# Nanobody substitutions against a bacterial STAS/SEC14 domain-containing protein

The target was a bacterial STAS/SEC14 domain-containing protein.

Target sequence: MSQVQLNQLLNGVTQLETADLERFAEQVNFLLAQRKTPSLPQSEAELLQQINRGLPEATQCRYDELRAKIRAESITPEEHQEFLFLVDMVEQADAERLQHLIELSQLRQVSLPLLMHQLGIHPPAVNV

Starting nanobody, numbered sequentially along the chain: EVQLVESGGGLVQPGGSLRLSCAASGFDFSEYAMYWVRQAPGKGLEWVATILRSTGTPYYVDSVKGRFTISRDNAKKSLYLQMNSLRAEDTAVYYCARGDDPGFLFGIYDPGPLYRGQGTLVTVSS

Computed backbone of the complex, before any changes:
């Protein structure tokens, strides 16, 4: 699925009423379960593509804008709620990326930390 | 100011259990993914576990899966690590941590530097 097609789906999802959104989420979860069992293992190339996909550009830009407003102490309550929604989307995307990293580590038979090092994914610095 | 205070460490025999706690203050705990990291003697920091803010979904480094359980209580602003079937290799100072921004340690968006507490020592030895 192209990035344009995904963005169109996401835009449609944001227009759903709560009940329809709940049904959509249930259908997505069902589809994922079917793909995972009895799915064939994903190829290494497909896993790498998914690991490197990134966020939609519009989502990334809006997240960065709202984060800057938090740091400047200029965010409105409405913008803060939007930011928390974007954080939930980022967390979900990160969880999916981690799942693909775990799958790739199993295919390569290496530990997750070693795989991440090999891919150039470095943990953040820790303040002392 | 952000404060994270770990407790519950101690000396335990192999196969034993410990429960670590982390008390958080100075920030909105419910808005952040939280982490446990550890540092074995003479080694660098190792990511151990993460728990997401929204779903509470846990993630673990392979070496602790099935033995460690991360959990959180947003009402008490507390993070926990239940450690079972402890091994000598689990000996380390354990740190509770959060990122500079909301986000996930290994995710698409970098959460910035981790802020951690002073740590709590876990020693697994006969």
């Amino acid at each position: 699925m192209s990035q344009v097609q995904l963005n169109q789906l996401l835009n449609g999802v944001t227009q759903l009423e709560t009940a329809d959104l709940e049904r959509f989420a249930e259908q997505v979860n069902f589809l994922l379960a079917q793909r995972k069992t009895p799915s064939l293992p994903q190829s290494e190339a497909e896993l790498l593509q998914q690991i490197n996909r990134g966020l939609p550009e519009a989502t990334q830009c809006r997240y960065d804008e709202l984060r800057a407003k938090i740091r400047a102490e200029s965010i409105t309550p409405e913008e803060h709620q939007e930011f928390l929604f974007l954080v939930d989307m980022v967390e979900q995307a990160d969880a999916e990326r981690l799942q693909h990293l775990i799958e790739l580590s199993q295919l390569r038979q290496v530990s997750l930390p070693l795989l991440m090092h090999q891919l150039g994914i470095h943990p953040p610095a820790v303040n002392v | 100011e952000v404060q994270l205070v770990e407790s519950g460490g101690g000396l335990v025999q192999p196969g034993g259990s410990l429960r670590l706690s982390c008390a958080a203050s100075g920030f909105d705990f419910s808005e952040y993914a939280m982490y446990w990291v550890r540092q074995a003697p003479g080694k660098g920091l190792e990511w151990v576990a993460t728990i997401l803010r929204s779903t509470g979904t846990p993630y673990y480094v392979d070496s602790v899966k099935g033995r460690f359980t991360i959990s959180r209580d947003n009402a008490k602003k507390s993070l926990y690590l239940q450690m079972n079937s402890l091994r000598a290799e689990d000996t380390a100072v354990y740190y509770c941590a959060r990122g500079d921004d909301p986000g996930f340690l290994f995710g698409i968006y970098d959460p910035g530097p981790l802020y951690r507490g002073q740590g709590t020592l876990v020693t697994v030895s006969s």

All structures and binding effects described here were computed, not measured.

## Ser54→Met + Tyr109→Leu

In the starting design, CDR2 Ser54 lay against target Asp88 and hydrogen-bonded to Glu91. CDR3 Tyr109 touched target Gln60 and Tyr63 and hydrogen-bonded to Asp64 and Arg67.

Predicted binding was weaker, so the starting design remained the current lead. The mutant could not be placed reliably on the target. Lost side-chain hydrogen bonds were a possible cause, but neither substitution could be singled out.

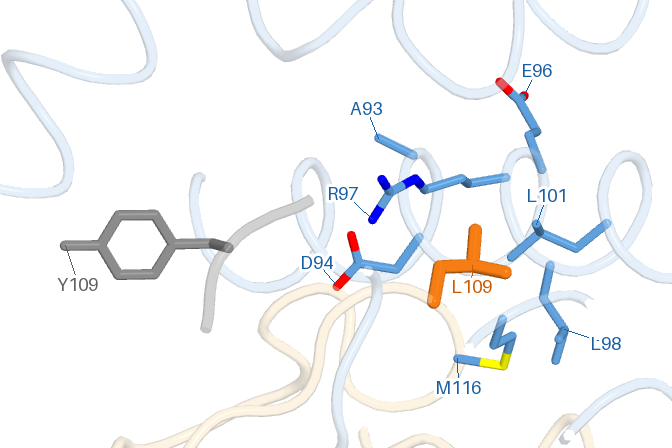
Tyr109→Leu overlaid on the earlier pose near target Asp94, Arg97 and Leu98, with the old side chain gray, the new one orange and target residues blue. Each close-up shows one of several predicted models, with close polar atoms joined by dashes; only those that persist from model to model count as bonds in the text.

## Leu105→Phe + Asp110→Asn

Both positions were in CDR3, where Leu105 rested on target Pro124 and Asp110 only grazed target Arg67.

This mutant ranked higher and became the current lead. Phe105 lay against target Asp94 and Leu98, with a backbone hydrogen bond to Asp94, while Asn110 had no consistent partner. Binder Arg116 gained a backbone bond to target Asn127, although bonds to target His80 and Arg97 were lost. The aromatic ring may have covered the surface better than leucine, but the pair shared the credit.

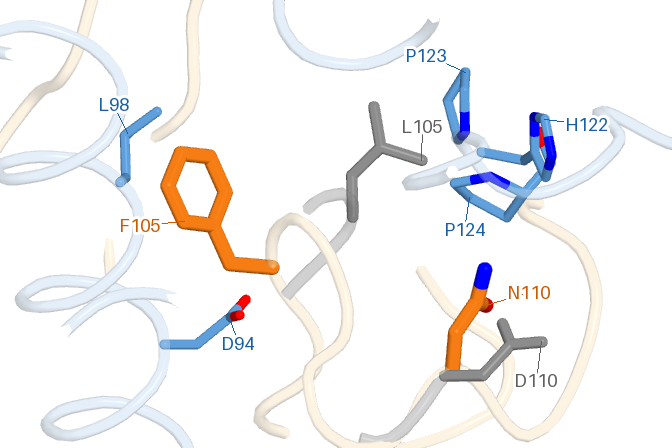
Leu105→Phe + Asp110→Asn, with target Asp94, Leu98 and Pro124.

## Gly103→Ser + Phe106→Ser

In CDR3, Gly103 brushed target Val87 and Glu91. Phe106 packed against target Leu98 and Met116 and made a backbone hydrogen bond to Asp94.

The modelled interaction got weaker, and the pair was dropped. Ser103 hydrogen-bonded to target Asp94, but Ser106 made no lasting contact. The pose shifted, with binder Phe105 moving onto target Arg97, Leu101 and Met116. A small polar side chain was probably a poor replacement for a ring on this hydrophobic patch.

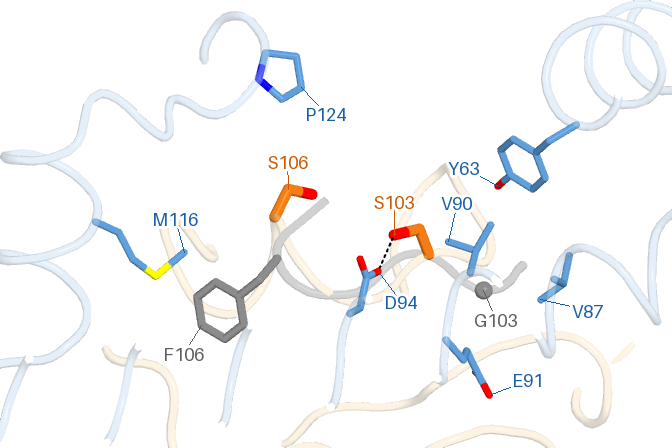
Gly103→Ser + Phe106→Ser, with target Val87, Glu91, Asp94 and Met116.

## Thr55→His + Tyr109→Phe

CDR2 Thr55 had no stable contact with the target. In the current lead, Tyr109 touched target Leu55 and Gln60 and hydrogen-bonded to the latter.

Predicted binding was reduced, and neither substitution was kept. His55 also found no partner, Phe109 lay against target Arg97, and binder Ile108 lost its packing against target Asp94. Removing the tyrosine hydroxyl may have let the ring relocate and disturb its neighbor.

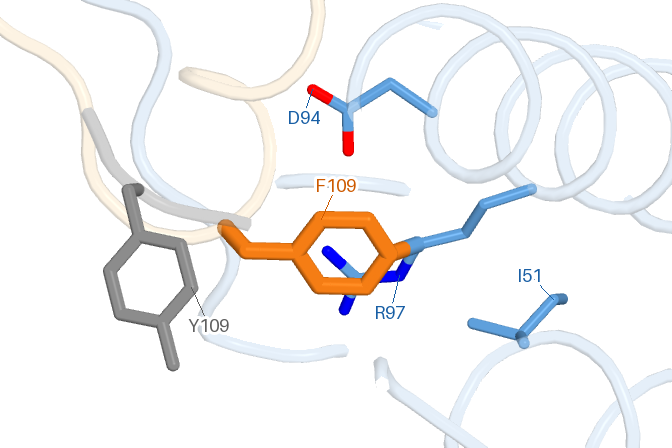
Tyr109→Phe, with the earlier binder overlaid on the new pose, beside target Ile51, Asp94 and Arg97.

## Pro102→His + Tyr109→Gly

CDR3 Pro102 sat on target Phe83 and Val87, while Tyr109 still contacted target Leu55 and Gln60.

The mutant was expected to be a much stronger binder and became the current lead. His102 kept the contact with target Phe83 and made a backbone hydrogen bond to Tyr63. Binder Gly109 and Asp101 both formed backbone bonds to target Arg67, and binder Glu31 regained its bond to target His80. Removing the bulky tyrosine plausibly let the loop settle around Arg67, though the histidine's share could not be separated.

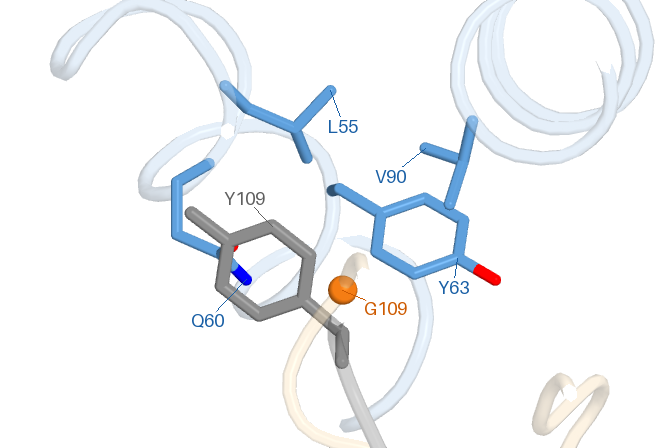
Tyr109→Gly, with target Leu55, Gln60, Tyr63 and Val90.

## Ser54→Gly + Gly107→Leu

Binder Ser54 held target Glu91 through side-chain and backbone hydrogen bonds. CDR3 Gly107 made a backbone bond to target Asp94.

Predicted binding was far weaker, and the current lead stood. Gly54 scarcely reached target Glu91, and Leu107 made only glancing contacts, including with target Asp94 and Arg97. Both positions had lost their hydrogen bonds, probably because glycine lacked the hydroxyl and leucine kept the loop from approaching closely.

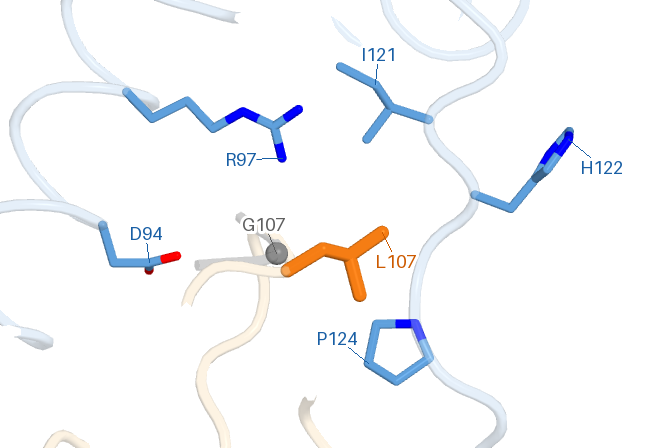
Gly107→Leu, with target Asp94, Arg97, Ile121, His122 and Pro124.

## Tyr59→Asn + Asn110→Asp

CDR2 Tyr59 stretched across Ala95, Leu98 and Gln99 on a target helix. Binder Asn110 had a backbone hydrogen bond to target Arg67.

This mutant ranked much lower and was set aside. Asn59 reached only target Leu98. Asp110 kept the backbone bond and formed a salt bridge with target Arg67, but binder Asp101 lost its own bridge to that arginine. The added charge thus appeared to trade one ion pair for another while the helix lost its aromatic cover.

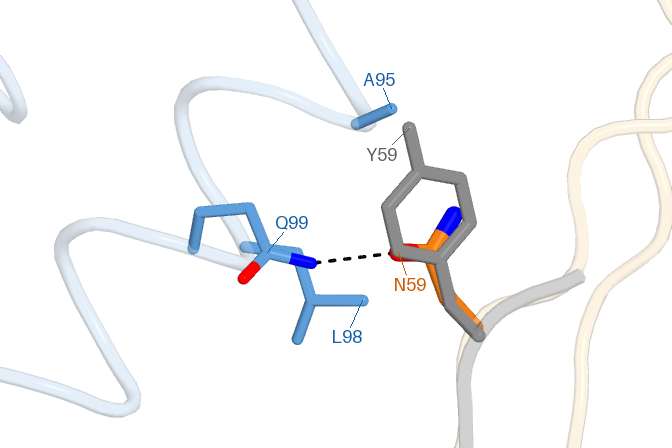
Tyr59→Asn, with target Ala95, Leu98 and Gln99.

## Phe105→Leu + Phe106→Arg

In the current lead, Phe105 rested on target Pro123 and Pro124. Binder Phe106 packed against target Asp94, Leu98 and Met116, with backbone hydrogen bonds to Asp94 and Arg97.

The modelled interaction got much weaker, and both substitutions were discarded. In an altered pose, Arg106 met target Tyr63 and formed a salt bridge with Asp64. Leu105 took over the backbone bonds and the Leu98 contact, while binder Ser54 lost its bonds to target Glu91. A charge at position 106 likely suited the hydrophobic patch too poorly to preserve the arrangement.

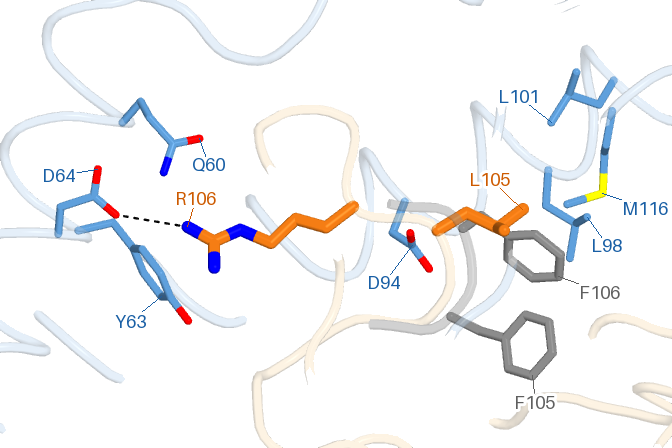
Phe105→Leu + Phe106→Arg, with the earlier binder overlaid on the new pose, near target Tyr63, Asp64, Asp94, Leu98 and Met116.

## Glu31→Trp

CDR1 Glu31 hydrogen-bonded to target His80 and touched Leu84.

Predicted binding was reduced, so glutamate stayed. Trp31 touched both target residues but made no hydrogen bond. Binder Phe105 gained a backbone bond to target Asp94, whereas binder Asp101 lost its backbone bond to target Arg67 and its packing against Arg71. This single substitution suggested that a polar partner for His80 was worth more than extra bulk.

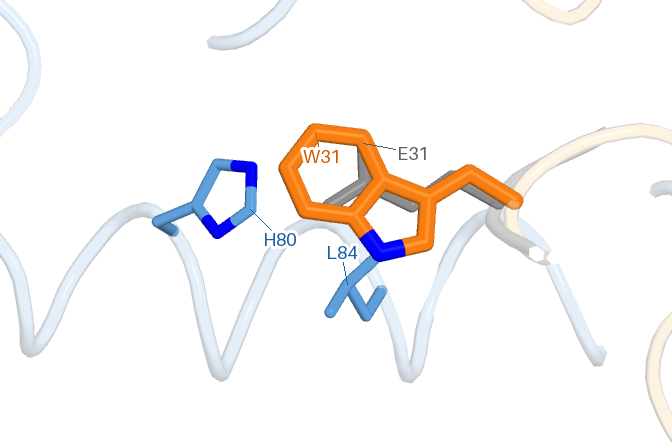
Glu31→Trp, with target His80 and Leu84.

## Phe106→Gln + Ile108→Lys

Binder Phe106 covered target Leu98 and Met116. CDR3 Ile108 nestled among target Leu55, Val90, Ala93, Asp94 and Arg97, with a backbone hydrogen bond to Asp94.

The mutant was expected to be a far weaker binder and was not kept. Gln106 retained only a backbone bond to target Asp94, and Lys108 hardly reached target Arg97. The nanobody shifted, breaking the bonds between its Ser54 and target Glu91. Lost hydrophobic packing was the likely cause, perhaps worsened by placing lysine near an arginine.

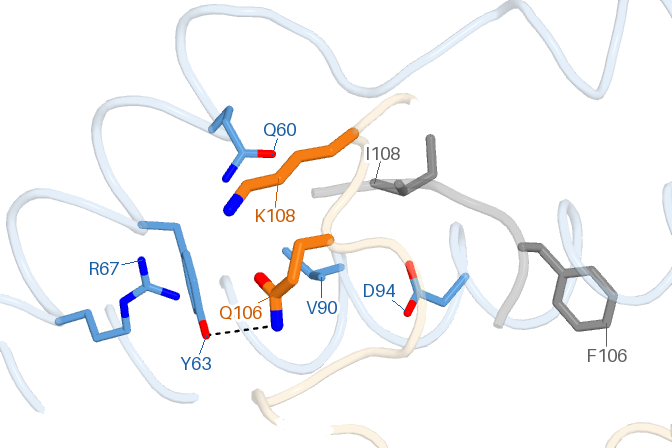
Phe106→Gln + Ile108→Lys, with the earlier binder overlaid on the new pose, near target Tyr63, Arg67, Val90 and Asp94.

## Gly109→Tyr + Gly112→Ser

In CDR3, Gly109 made a backbone hydrogen bond to target Arg67, and Gly112 lightly touched target Arg67 and Pro124.

Predicted binding was greatly reduced, and both glycines stayed. Tyr109 lacked the Arg67 bond and merely skimmed target Leu112, Pro113 and Met116, while Ser112 grazed target Pro124. Binder Ser54 switched its hydrogen bonding from target Glu91 to Asp88. The result fitted a preference for glycine at position 109, although the serine may also have contributed.

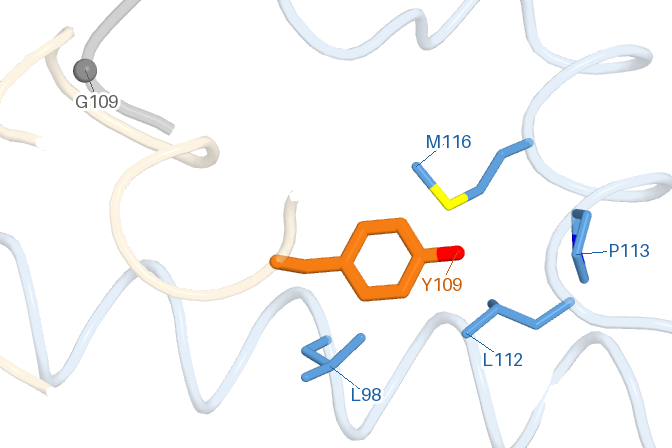
Gly109→Tyr, with the earlier binder overlaid on the new pose, beside target Leu98, Leu112, Pro113 and Met116.

## Phe105→Leu

This substitution restored the starting residue at binder position 105, where phenylalanine lay against target Pro123 and Pro124.

The mutant ranked lower, so Phe105 was retained. Leu105 kept the contact with target Pro124 and gained a backbone hydrogen bond to Asp94, but no longer packed against Pro123. Aromatic rings stack well on prolines, which may explain the preference. The loss was milder than when Phe106→Arg accompanied it, implicating the arginine in that larger drop.

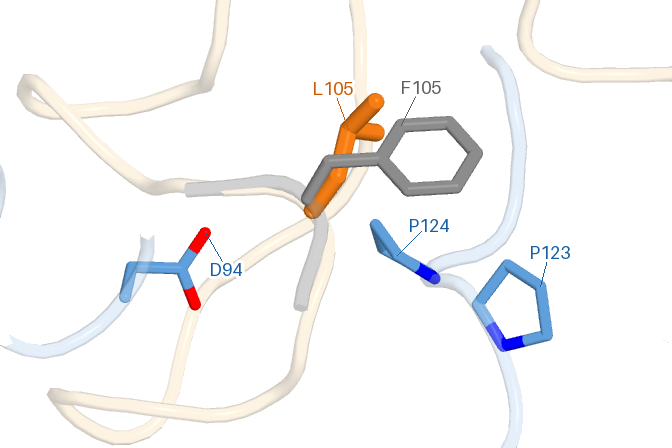
Phe105→Leu, with target Asp94, Pro123 and Pro124.

## Leu52→Lys + Asn110→Gln

CDR2 Leu52 packed against target Glu91 and Ala95, and binder Asn110 made its backbone bond to target Arg67.

Predicted binding was much weaker, leaving the current lead in place. No dependable pose emerged, so contacts could not explain the result. Lysine might in principle have paired with the nearby glutamate, but this mutant offered no support for that idea.

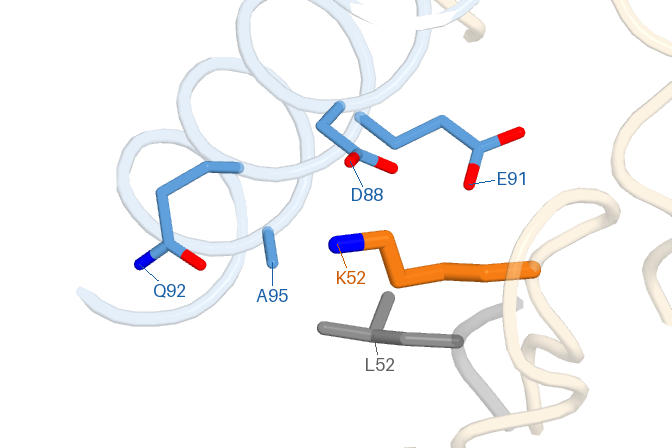
Leu52→Lys, with target Asp88, Glu91, Gln92 and Ala95.

## Pro113→Gly

Near the end of CDR3, Pro113 lay against Ala125 and Asn127 in the target's C-terminal loop.

Predicted binding was improved, and the mutant became the current lead. Gly113 only brushed target Pro124, Ala125 and Asn127, while CDR1 Ala33 gained a contact with target Glu91. The local contacts did not explain the gain; releasing proline's backbone constraint may have let the nanobody seat more easily.

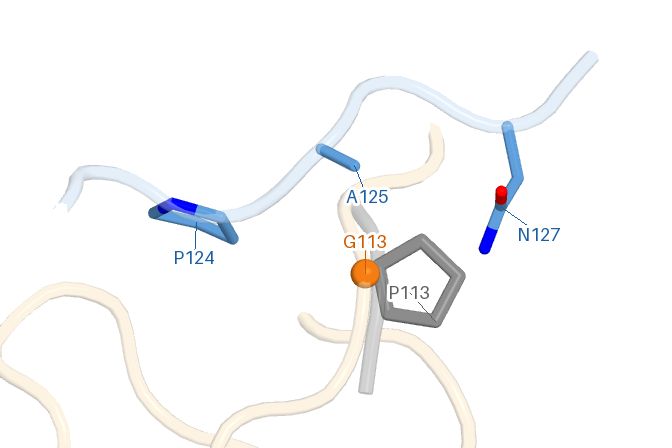
Pro113→Gly, with target Pro124, Ala125 and Asn127.

## Ser54→Ile + Gly107→Trp

Binder Ser54 touched target Asp88 and hydrogen-bonded to Glu91, while binder Gly107 kept its backbone bond to target Asp94.

The modelled interaction got far weaker, and neither substitution was carried forward. The mutant's placement was too uncertain to assign contacts. As in earlier mutants at these positions, loss of the serine hydroxyl and crowding at the glycine were plausible causes.

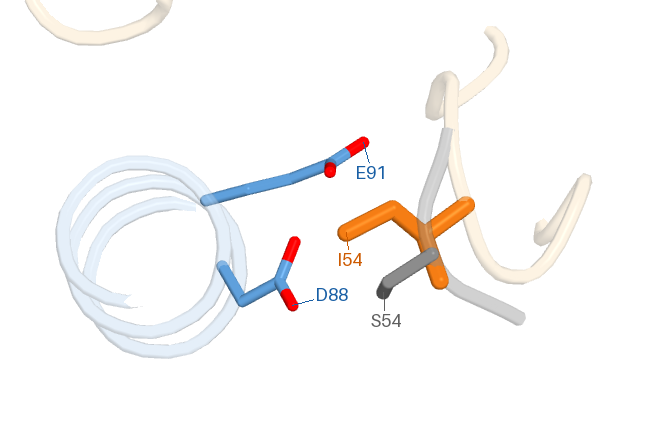
Ser54→Ile, with target Asp88 and Glu91.

## Pro102→His + Leu105→Phe + Tyr109→Gly + Asp110→Asn + Pro113→Gly

The best design combined these five CDR3 substitutions. Its predicted binding was much stronger than that of the starting nanobody, and its interface was modelled with confidence.

Final sequence: EVQLVESGGGLVQPGGSLRLSCAASGFDFSEYAMYWVRQAPGKGLEWVATILRSTGTPYYVDSVKGRFTISRDNAKKSLYLQMNSLRAEDTAVYYCARGDDHGFFFGIGNPGGLYRGQGTLVTVSS

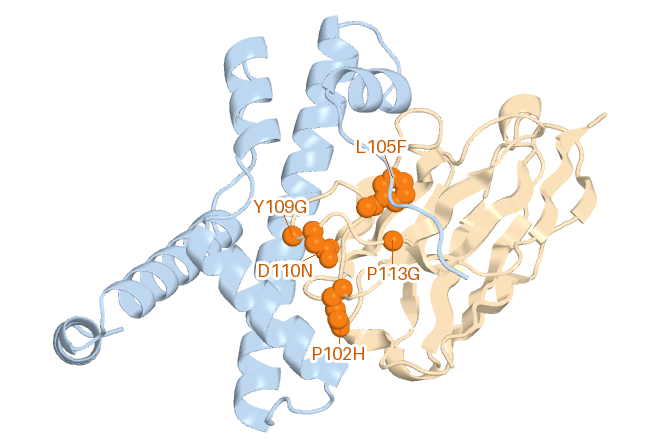
The final complex, with the target pale blue, the binder pale orange and the side chains that differ from the start as orange spheres.

The predictions favored a hydrophobic center in CDR3: Phe105 on target Pro123 and Pro124, Phe106 on target Leu98 and Met116, and Ile108 among target Leu55, Val90 and Ala93. Backbone hydrogen bonds tied binder residues 106 to 108 to target Asp94, and binder Leu114 to target Ala125 and Asn127. Glycine was preferred at binder positions 107, 109 and 113, alongside His102 against target Phe83 and a neutral Asn110 beside target Arg67. Outside CDR3, the models favored Glu31 for target His80, the small hydroxyl side chain of Ser54 for target Glu91, and the ring of Tyr59 across target Ala95, Leu98 and Gln99.

The predictions disfavored polar or charged side chains at binder positions 106 and 108, bulk at 107 and 109, tryptophan at 31, and every replacement tried for Ser54. Mutants that gained a salt bridge while giving up hydrophobic packing also ranked lower. Only the preferences at binder positions 31, 105 and 113 came from single substitutions; the others rested on paired changes and were less certain.